The starting design is a nanobody against a DUF4065 domain-containing protein from Methanomicrobiales. All structures and binding effects here are computed, not measured, and may be mistaken.

Target sequence: MTEVDNPGPLQIVYLVKKLSDMSYPQIGRTVIQKMTYLISREGLADYTFSLYHYGPYSGRASSDLDQISASGMVNVEWQGDKGYFISPEQKGIQAIEKLSPSERSEIDRVVERYHEFSAIKLSLIATALYVIDKNNVTDDEELIDVVTSLKPQYAGRVEQILREAEIIPLATVNI

Starting nanobody: QVQLVESGGGLVQPGRSLRLSCAASGYAIRIYSMAWYRQAPGKQRELVASIYRDGGTNYADSVKGRFTISRDNGKNTVYLQMNSLKPEDTAVYYCNVRALGYWGQGTQVTVSS

Predicted complex (target, then binder):
């Protein structure tokens, strides 16, 4: 690795801050994992991901989130039936000033593109992108089939979500 | 595996233009951010320009206003239009798929008076 320090932890704090600023409904651990994966595709967040039940997952990113919480940069709260709620802390807001303007701009672009999607939709989107990257799936129908087989509980929704995210082209007008 | 083939380099006089092409195969580039990098002898490889899925672009300060990155997803190709070339633009230029970390073989650009 050519970098002396991994900027991943501060980039995760920035993701939390940016999502909070955009009033994302529930910044949970799944949302952070998927957003971290999405910025890694742009050359940020130097983490290794593998496909897990909820899509691409990095154990190191999970561990870094725990350390960011323990150091007081973010708050991670468990709310029973609702799951995790993550919010920025003042120490973290100050610490992200160390990120370059370029890093912030690139993270902003990713969050602005994907913030409209729920955790479920982000999981499907990230799974699709992972399958494309790892398995070289180039055919739209094959991609839909592979993602559906990985997440059969969402069959019938996969195609529409992938089109909404522009992973596959919007359907031509049949009118 | 993606294969990236750069072309369009050559020897040109200062102030002239070149257009580099990067033809991709194996992966459709539509969902990827693409970039051009360059490496001069004895120097580190540096980012020249990026183009994102949405068509947004970013440029190194040294090339802003002179270089334009573009993409044609239908032809699975990325371009770098290089105008007002200077001797310091002399380098091997590489195409890159950001998410995959794949590189082409490079194309030599030499700007010499």
């Amino acid at each position: 690795m050519t970098e002396v320090d991994n900027p991943g932890p501060l980039q995760i704090v920035y993701l939390v801050k940016k999502l909070s600023d955009m009033s994302y409904p529930q910044i949970g651990r799944t949302v952070i994992q998927k957003m971290t994966y999405l910025i890694s595709r742009e050359g940020l967040a130097d983490y290794t991901f593998s496909l897990y039940h909820y899509g691409p997952y990095s154990g190191r990113a999970s561990s870094d989130l725990d350390q960011i919480s323990a150091s007081g940069m973010v708050n991670v709260e468990w709310q029973g039936d609702k799951g995790y709620f993550i919010s920025p802390e003042q120490k973290g807001i100050q610490a992200i000033e160390k990120l370059s303007p370029s890093e912030r701009s690139e993270i902003d672009r990713v969050v602005e593109r994907y913030h409209e999607f729920s955790a479920i939709k982000l999981s499907l989107i990230a799974t699709a992108l992972y399958v494309i990257d790892k398995n070289n799936v180039t055919d739209d129908e094959e991609l839909i089939d592979v993602v559906t087989s990985l997440k059969p509980q969402y069959a019938g929704r996969v195609e529409q979500i992938l089109r909404e995210a522009e992973i596959i082209p919007l359907a031509t007008v049949n009118i | 595996q993606v294969q990236l083939v750069e072309s369009g380099g050559g020897l040109v006089q200062p102030g002239r233009s070149l257009r580099l092409s990067c033809a991709a195969s194996g992966y459709a580039i539509r969902i990827y951010s693409m970039a051009w990098y360059r490496q001069a002898p004895g120097k580190q490889r540096e980012l020249v320009a990026s183009i994102y899925r949405d068509g947004g672009t970013n440029y190194a300060d040294s090339v802003k206003g002179r270089f334009t990155i573009s993409r044609d997803n239908g032809k699975n190709t990325v371009y770098l239009q290089m105008n007002s070339l200077k001797p310091e633009d002399t380098a091997v230029y590489y195409c890159n798929v950001r998410a995959l970390g794949y590189w082409g073989q490079g194309t030599q650009v030499t700007v010499s008076s």

Residues are numbered sequentially along each chain, not by an antibody scheme. The nanobody sits on a largely helical surface. Its CDR1 lies against target I132 and D133 and reaches the loop containing target I167 and P169. CDR2 faces target E106, R109, R113 and Y114, while CDR3 runs past target R41 and E42. This design is the first lead, and each variant is built on and compared with the current lead.

## Variant 1: S33Y and R98Y

Binder S33, in CDR1, hydrogen-bonds to target E42. Binder R98, in CDR3, bonds to the E42 backbone and forms a salt bridge with target E106. With S33Y and R98Y, the predicted affinity falls sharply.

The variant has no reliable pose and is dropped. Bulky rings may fit poorly around E42, and tyrosine cannot supply the charge that pairs with E106.

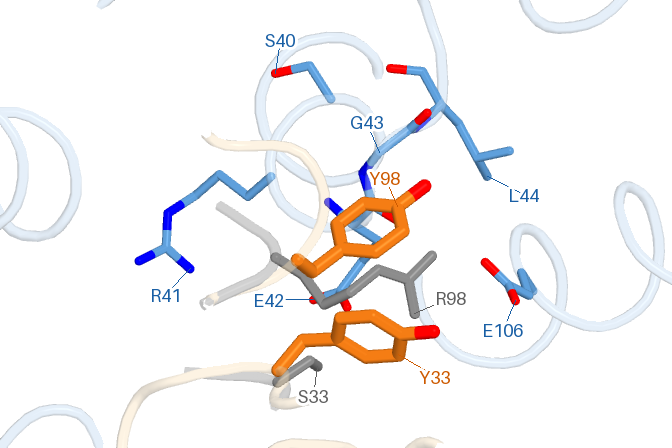
S33Y and R98Y near target E42 and E106, overlaid on the lead's pose, with old side chains gray, new ones orange and target residues blue. The close-ups each come from a single predicted structure, whose polar contacts are dashed; the text goes by what most predictions agree on, which may be fewer bonds.

## Variant 2: R53Y and D54S

In CDR2, binder R53 rests against the like-charged target R113 and hydrogen-bonds to target Y114 and the backbone of A165 and E166. Binder D54 only grazes target R109 and R113. Variant R53Y/D54S is modelled as a severely compromised binder.

No convincing complex emerges, and the lead stays. The old contacts do not reveal which substitution is responsible.

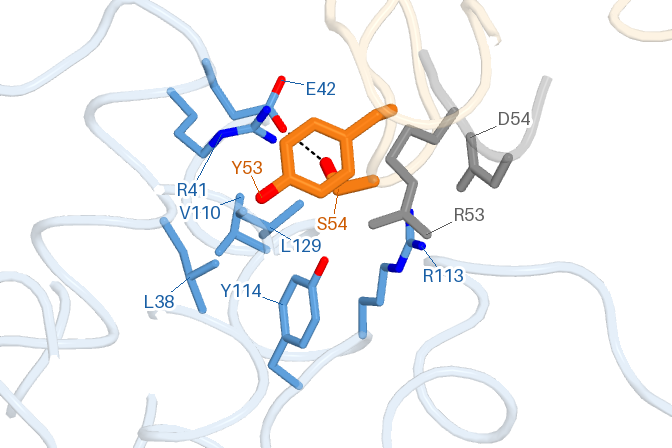
R53Y and D54S beside target R113 and Y114.

## Variant 3: I31V and A99E

Binder I31, in CDR1, nestles against target I132 and I167. Binder A99, in CDR3, contacts target R41, backbone bonded to backbone. Compared with the current lead, I31V with A99E is predicted to reduce affinity greatly.

The pose is uncertain and neither is kept. Valine may underfill the hydrophobic patch, or glutamate may be repelled by nearby target E42.

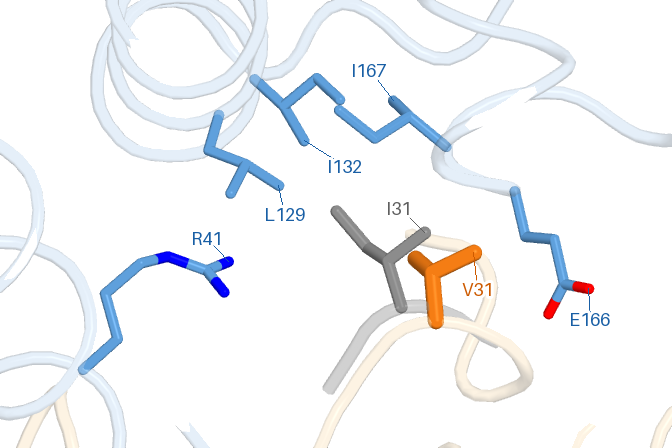
I31V near target I132 and I167, overlaid on the lead's pose.

## Variant 4: R53M and A99G

Binder R53 holds its hydrogen bonds next to target R113, and binder A99 lies along target R41. Following R53M and A99G, the modelled complex shows improved binding.

M53 still leans on R113 but gives up the hydrogen bonds, and G99 only brushes target S40 through G43. The backbone of binder I31 now bonds to R41, binder Q1 bonds to target N136, and binder Y27 trades target D133 and N136 for D140. Relieving repulsion with R113 plausibly helps, though neither substitution is tested alone. Both enter the lead.

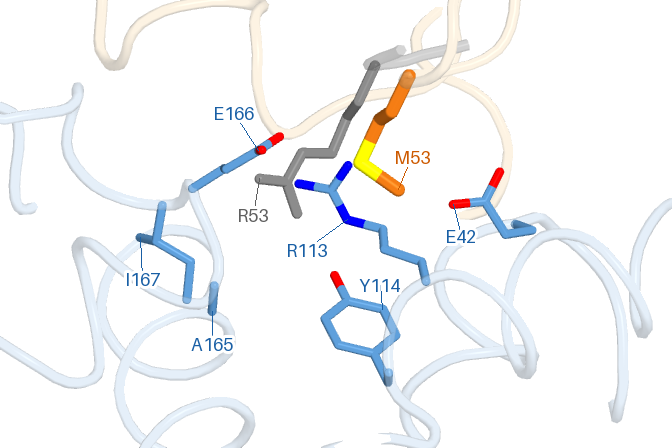
R53M among target R113, Y114 and I167.

## Variant 5: Y32Q and T57Q

Binder Y32, in CDR1, lies against target R41 and hydrogen-bonds to target D133. Binder T57, in CDR2, has only a glancing contact with target R109. In the prediction, Y32Q with T57Q appears to impair binding.

Q32 stays on R41 and bonds to its backbone but loses D133, while Q57 finds no stable partner. Binder Y27 switches from target D140 to D133, and binder Q1 releases target N136. Glutamine may support CDR1 less well than the ring does. The lead is unchanged.

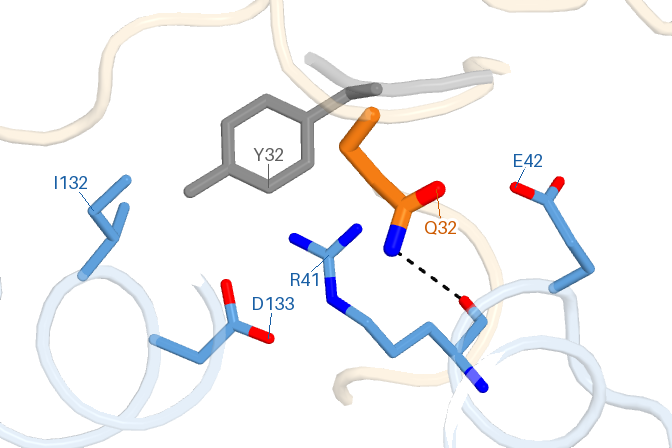
Y32Q near target R41 and D133.

## Variant 6: S33Q and Y52I

Binder S33 bonds to target E42. Binder Y52, in CDR2, sits against target E106 and R109 and hydrogen-bonds to E106. According to the prediction, S33Q and Y52I make the binder much worse at holding the target.

The variant cannot be placed with confidence and is set aside. Glutamine may be too long at 33, and branched isoleucine may replace a flat ring poorly.

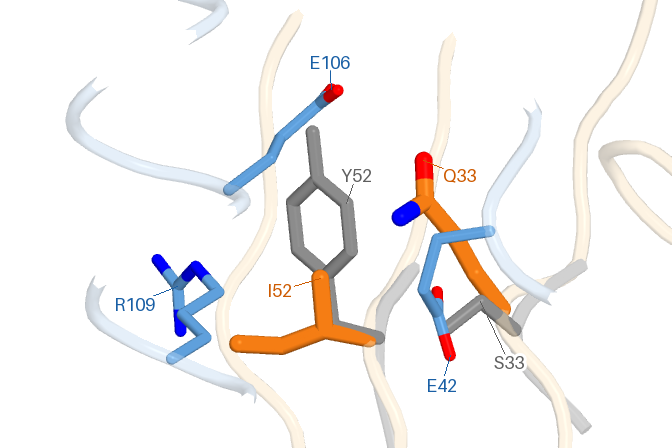
S33Q and Y52I near target E42, E106 and R109, overlaid on the lead's pose.

## Variant 7: S33W and R98Y

Binder S33 and R98 both bond to target E42, and R98 also pairs with target E106. With S33W and R98Y, the computed affinity drops steeply.

There is no dependable pose, so the lead stands. As in variant 1, crowding and lost charge are both plausible causes.

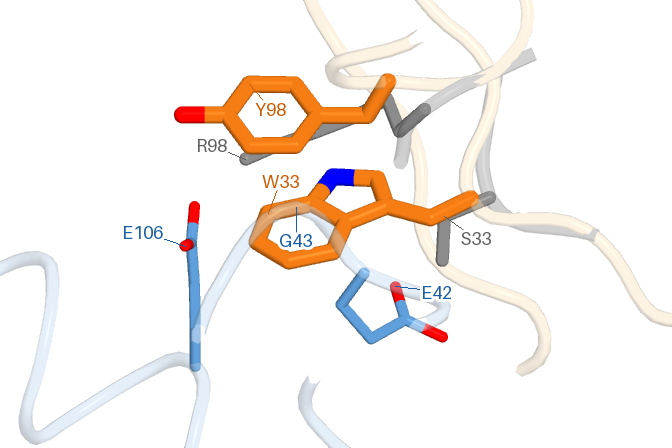
S33W and R98Y near target E42 and E106, overlaid on the lead's pose.

## Variant 8: Y27K and I31D

In CDR1, binder Y27 touches target I132 and T138 and bonds to D140. Binder I31 contacts target L129, I132 and I167, with its backbone bonded to R41. Variant Y27K/I31D is predicted to be a badly compromised binder.

It finds no credible pose and is discarded. Both substitutions bring charge to a hydrophobic surface, and burying aspartate there is probably especially costly.

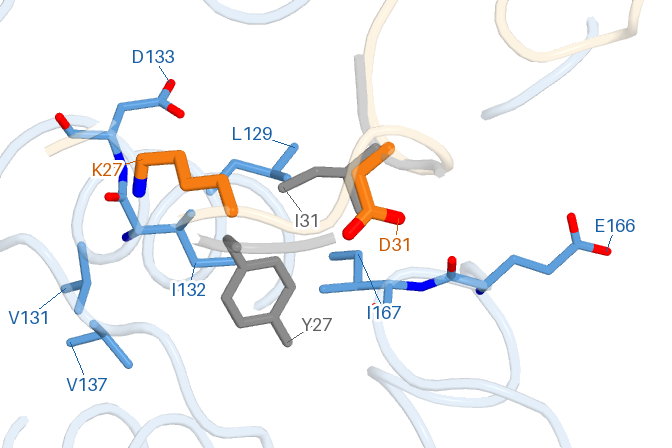
Y27K and I31D near target L129, I132 and I167, overlaid on the lead's pose.

## Variant 9: Y52E and Y102L

Binder Y52 covers target E106 and R109, and binder Y102, in CDR3, bonds to the backbone of target D133. Relative to the current lead, Y52E with Y102L is expected to reduce affinity substantially.

The complex is poorly defined and the lead remains. Glutamate could pair with R109, but it loses the ring and adds negative charge near target E42 and E106. Leucine cannot make the side-chain bond to D133.

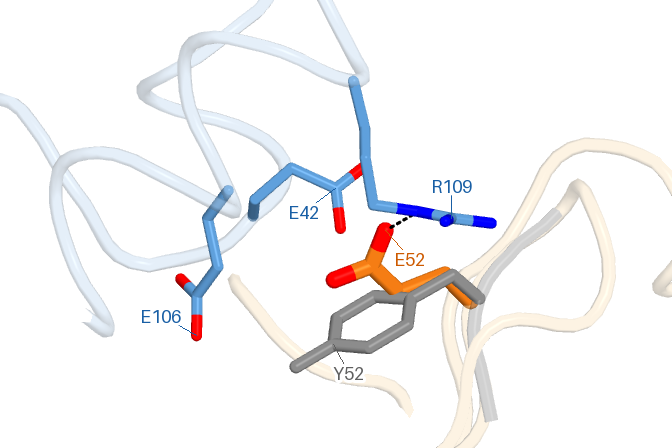
Y52E near target E42, E106 and R109.

## Variant 10: Y32K and G99S

Binder Y32 spans target R41 and D133, while binder G99 skims target S40 through G43. Following Y32K and G99S, the computed complex shows greatly impaired binding.

No trustworthy pose results, and neither is retained. Lysine may be repelled by R41, and the part played by serine is unclear.

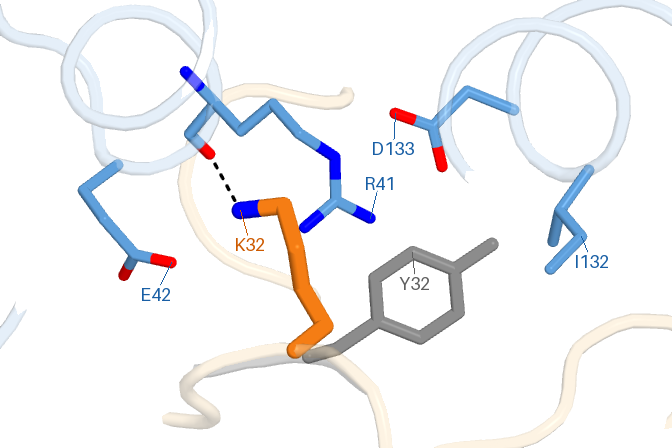
Y32K near target R41 and D133.

## Variant 11: Y52F and D54W

Binder Y52 hydrogen-bonds to target E106, and in the current lead binder D54 forms a salt bridge with target R109. Y52F with D54W appears to improve predicted binding.

The pose shifts. F52 lies against target E42 and R109, and W54 spreads over target V110, R113 and Y114. Binder S50 now bonds to E106, framework residue L47 touches it, and binder M53 reaches target I167. Binder Q1 loses target N136, and binder Y27 leaves target I132 and T138. The broad tryptophan contact probably helps outweigh the lost polar bonds. Both substitutions are carried forward.

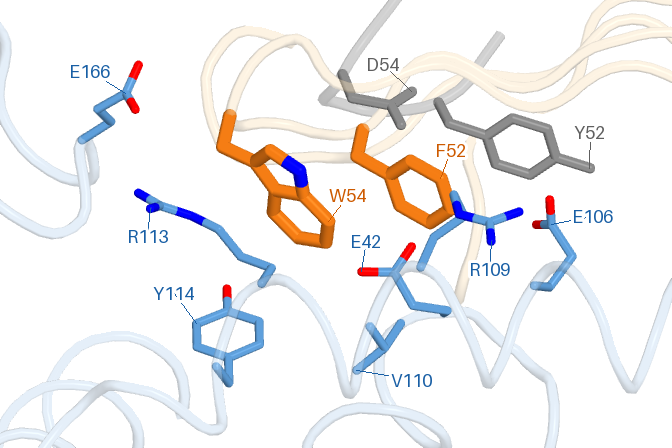
Y52F and D54W near target R109, V110, R113 and Y114.

## Variant 12: I31L and Y32I

Binder I31 sits on target I132 and I167, and binder Y32 links target R41 and D133. The prediction is that I31L and Y32I leave the binder far worse at holding the target.

L31 keeps I132 and the backbone bond to R41 but trades I167 for target T138. I32 hardly reaches R41 and loses D133. Binder R30 leaves target P169, and new bonds from binder Y27 to D133 and R30 to T138 do not compensate. Shape seems to matter here as well as hydrophobicity. The lead is kept.

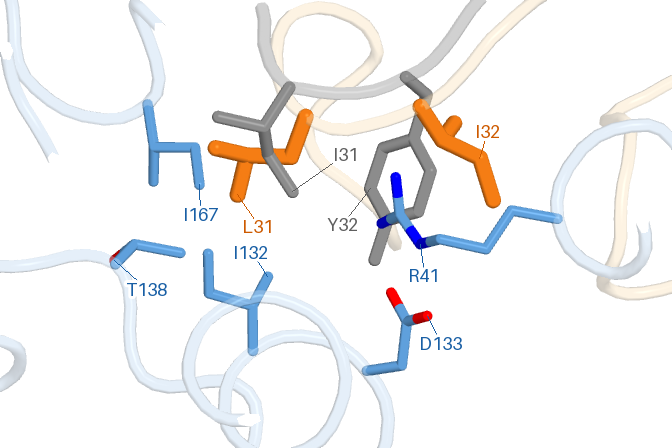
I31L and Y32I near target R41, I132 and I167.

## Variant 13: Y32D and F52Q

Binder Y32 contacts target R41 and D133, and binder F52 contacts target E42 and R109. With Y32D and F52Q, the modelled affinity falls a long way.

The variant has no settled pose and is not adopted. Replacing the rings with smaller polar groups probably costs packing, and aspartate may be repelled by D133.

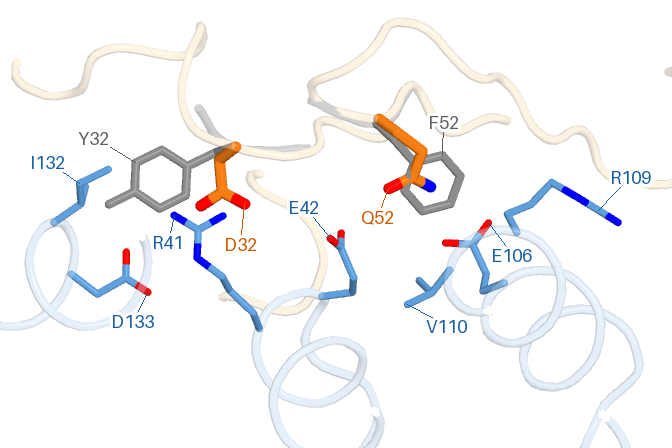
Y32D and F52Q near target R41, R109 and D133, overlaid on the lead's pose.

## Variant 14: S33A and G99P

Binder S33 bonds to target E42, and binder G99 lightly touches target R41 through G43. Variant S33A/G99P behaves in the prediction as a heavily compromised binder.

Its placement is unreliable, so the lead carries on. Alanine lacks the hydroxyl that bonds to E42, and proline may distort CDR3.

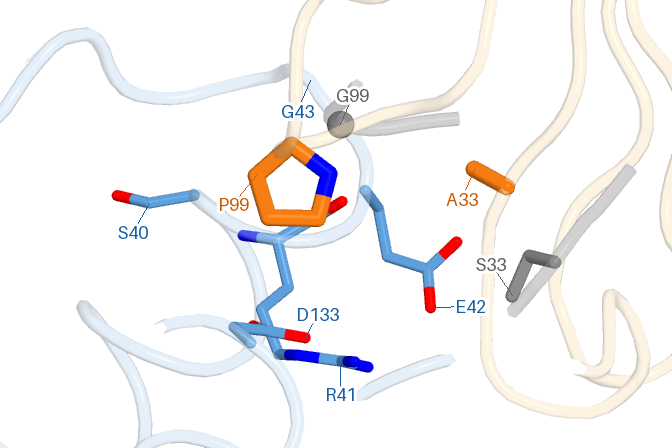
S33A and G99P near target R41, E42 and G43.

## Variant 15: I31Y and R98M

Binder I31 contacts target I132 and I167, while binder R98 bonds to the backbone of target E42 and pairs with E106. Against the current lead, I31Y with R98M is predicted to reduce affinity severely.

Y31 keeps the old contacts and adds target T138 and D140, but binder R30 loses target I167 and P169. M98 still touches E42, without the hydrogen bond or salt bridge. Lost charge pairing and a disturbed CDR1 could both contribute. Neither substitution is kept.

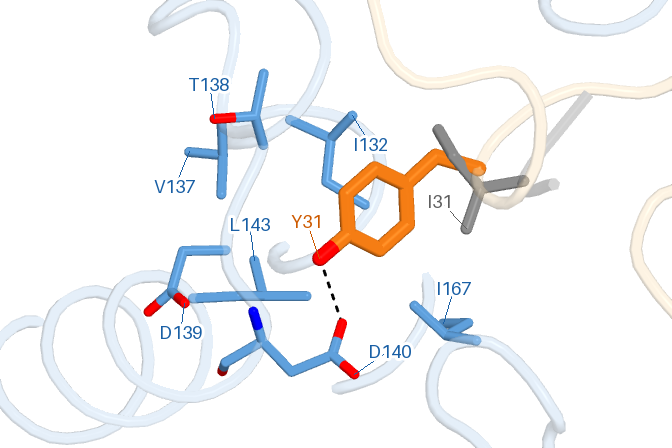
I31Y near target I132, T138, D140 and I167.

## Variant 16: R98K and G99T

Binder R98 touches target E42 and forms a salt bridge with E106, and binder G99 has only faint contact with target R41 through G43. Following R98K and G99T, the predicted complex shows improved binding.

K98 forms salt bridges with both E42 and E106. T99 rests on R41 and bonds to its backbone, restoring the backbone pairing that A99 had. Binder F52 gains E106, while binder Y32 loses R41 and target D133. Better charge pairing and a firmer hold on R41 likely outweigh that loss. Both substitutions join the lead.

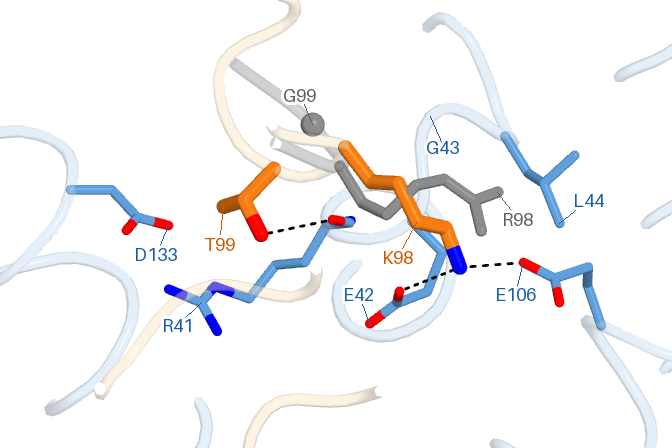
R98K and G99T near target R41, E42 and E106.

## The resulting design

Variant 16 is the best overall, carrying Y52F, R53M, D54W, R98K and A99T (by way of glycine). Its modelled interface is confident, and it is predicted to bind far better than the start.

Final nanobody: QVQLVESGGGLVQPGRSLRLSCAASGYAIRIYSMAWYRQAPGKQRELVASIFMWGGTNYADSVKGRFTISRDNGKNTVYLQMNSLKPEDTAVYYCNVKTLGYWGQGTQVTVSS

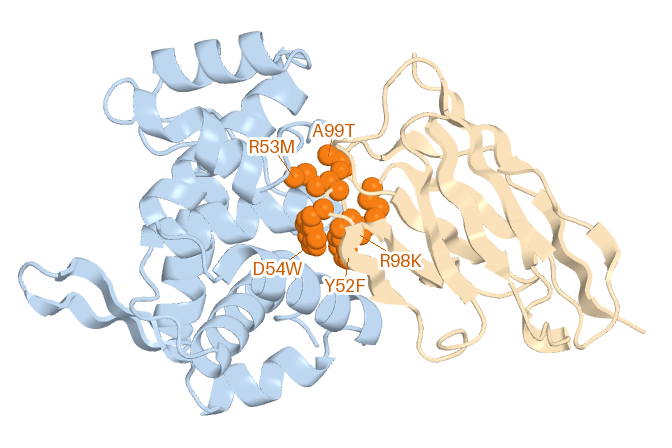
The final complex, with the target pale blue, the binder pale orange and side chains that differ from the start as orange spheres.

## What this target wants

Substitutions came in pairs, so preferences at single positions are inferences. At target E42 and E106, the predictions favor a positive charge at binder 98 and serine at 33, supported by binder S50 and N58, which both bond to E106. Target R41 suits backbone bonds from binder 31 and from threonine at 99.

The predictions also favor an aromatic ring at binder 52 against target R109, and tryptophan at 54 over target V110, R113 and Y114. Isoleucine at binder 31 and methionine at 53 cover the hydrophobic patch around target L129 and I167, while binder R30 pairs with target D140 and holds the I167 loop.

They weigh against a neutral residue at binder 98, replacing S33 or I31, and removing the ring at 52. Tyrosine at binder 32 is also safest left alone, since every variant replacing it fares worse, although its target contacts are absent from the final model.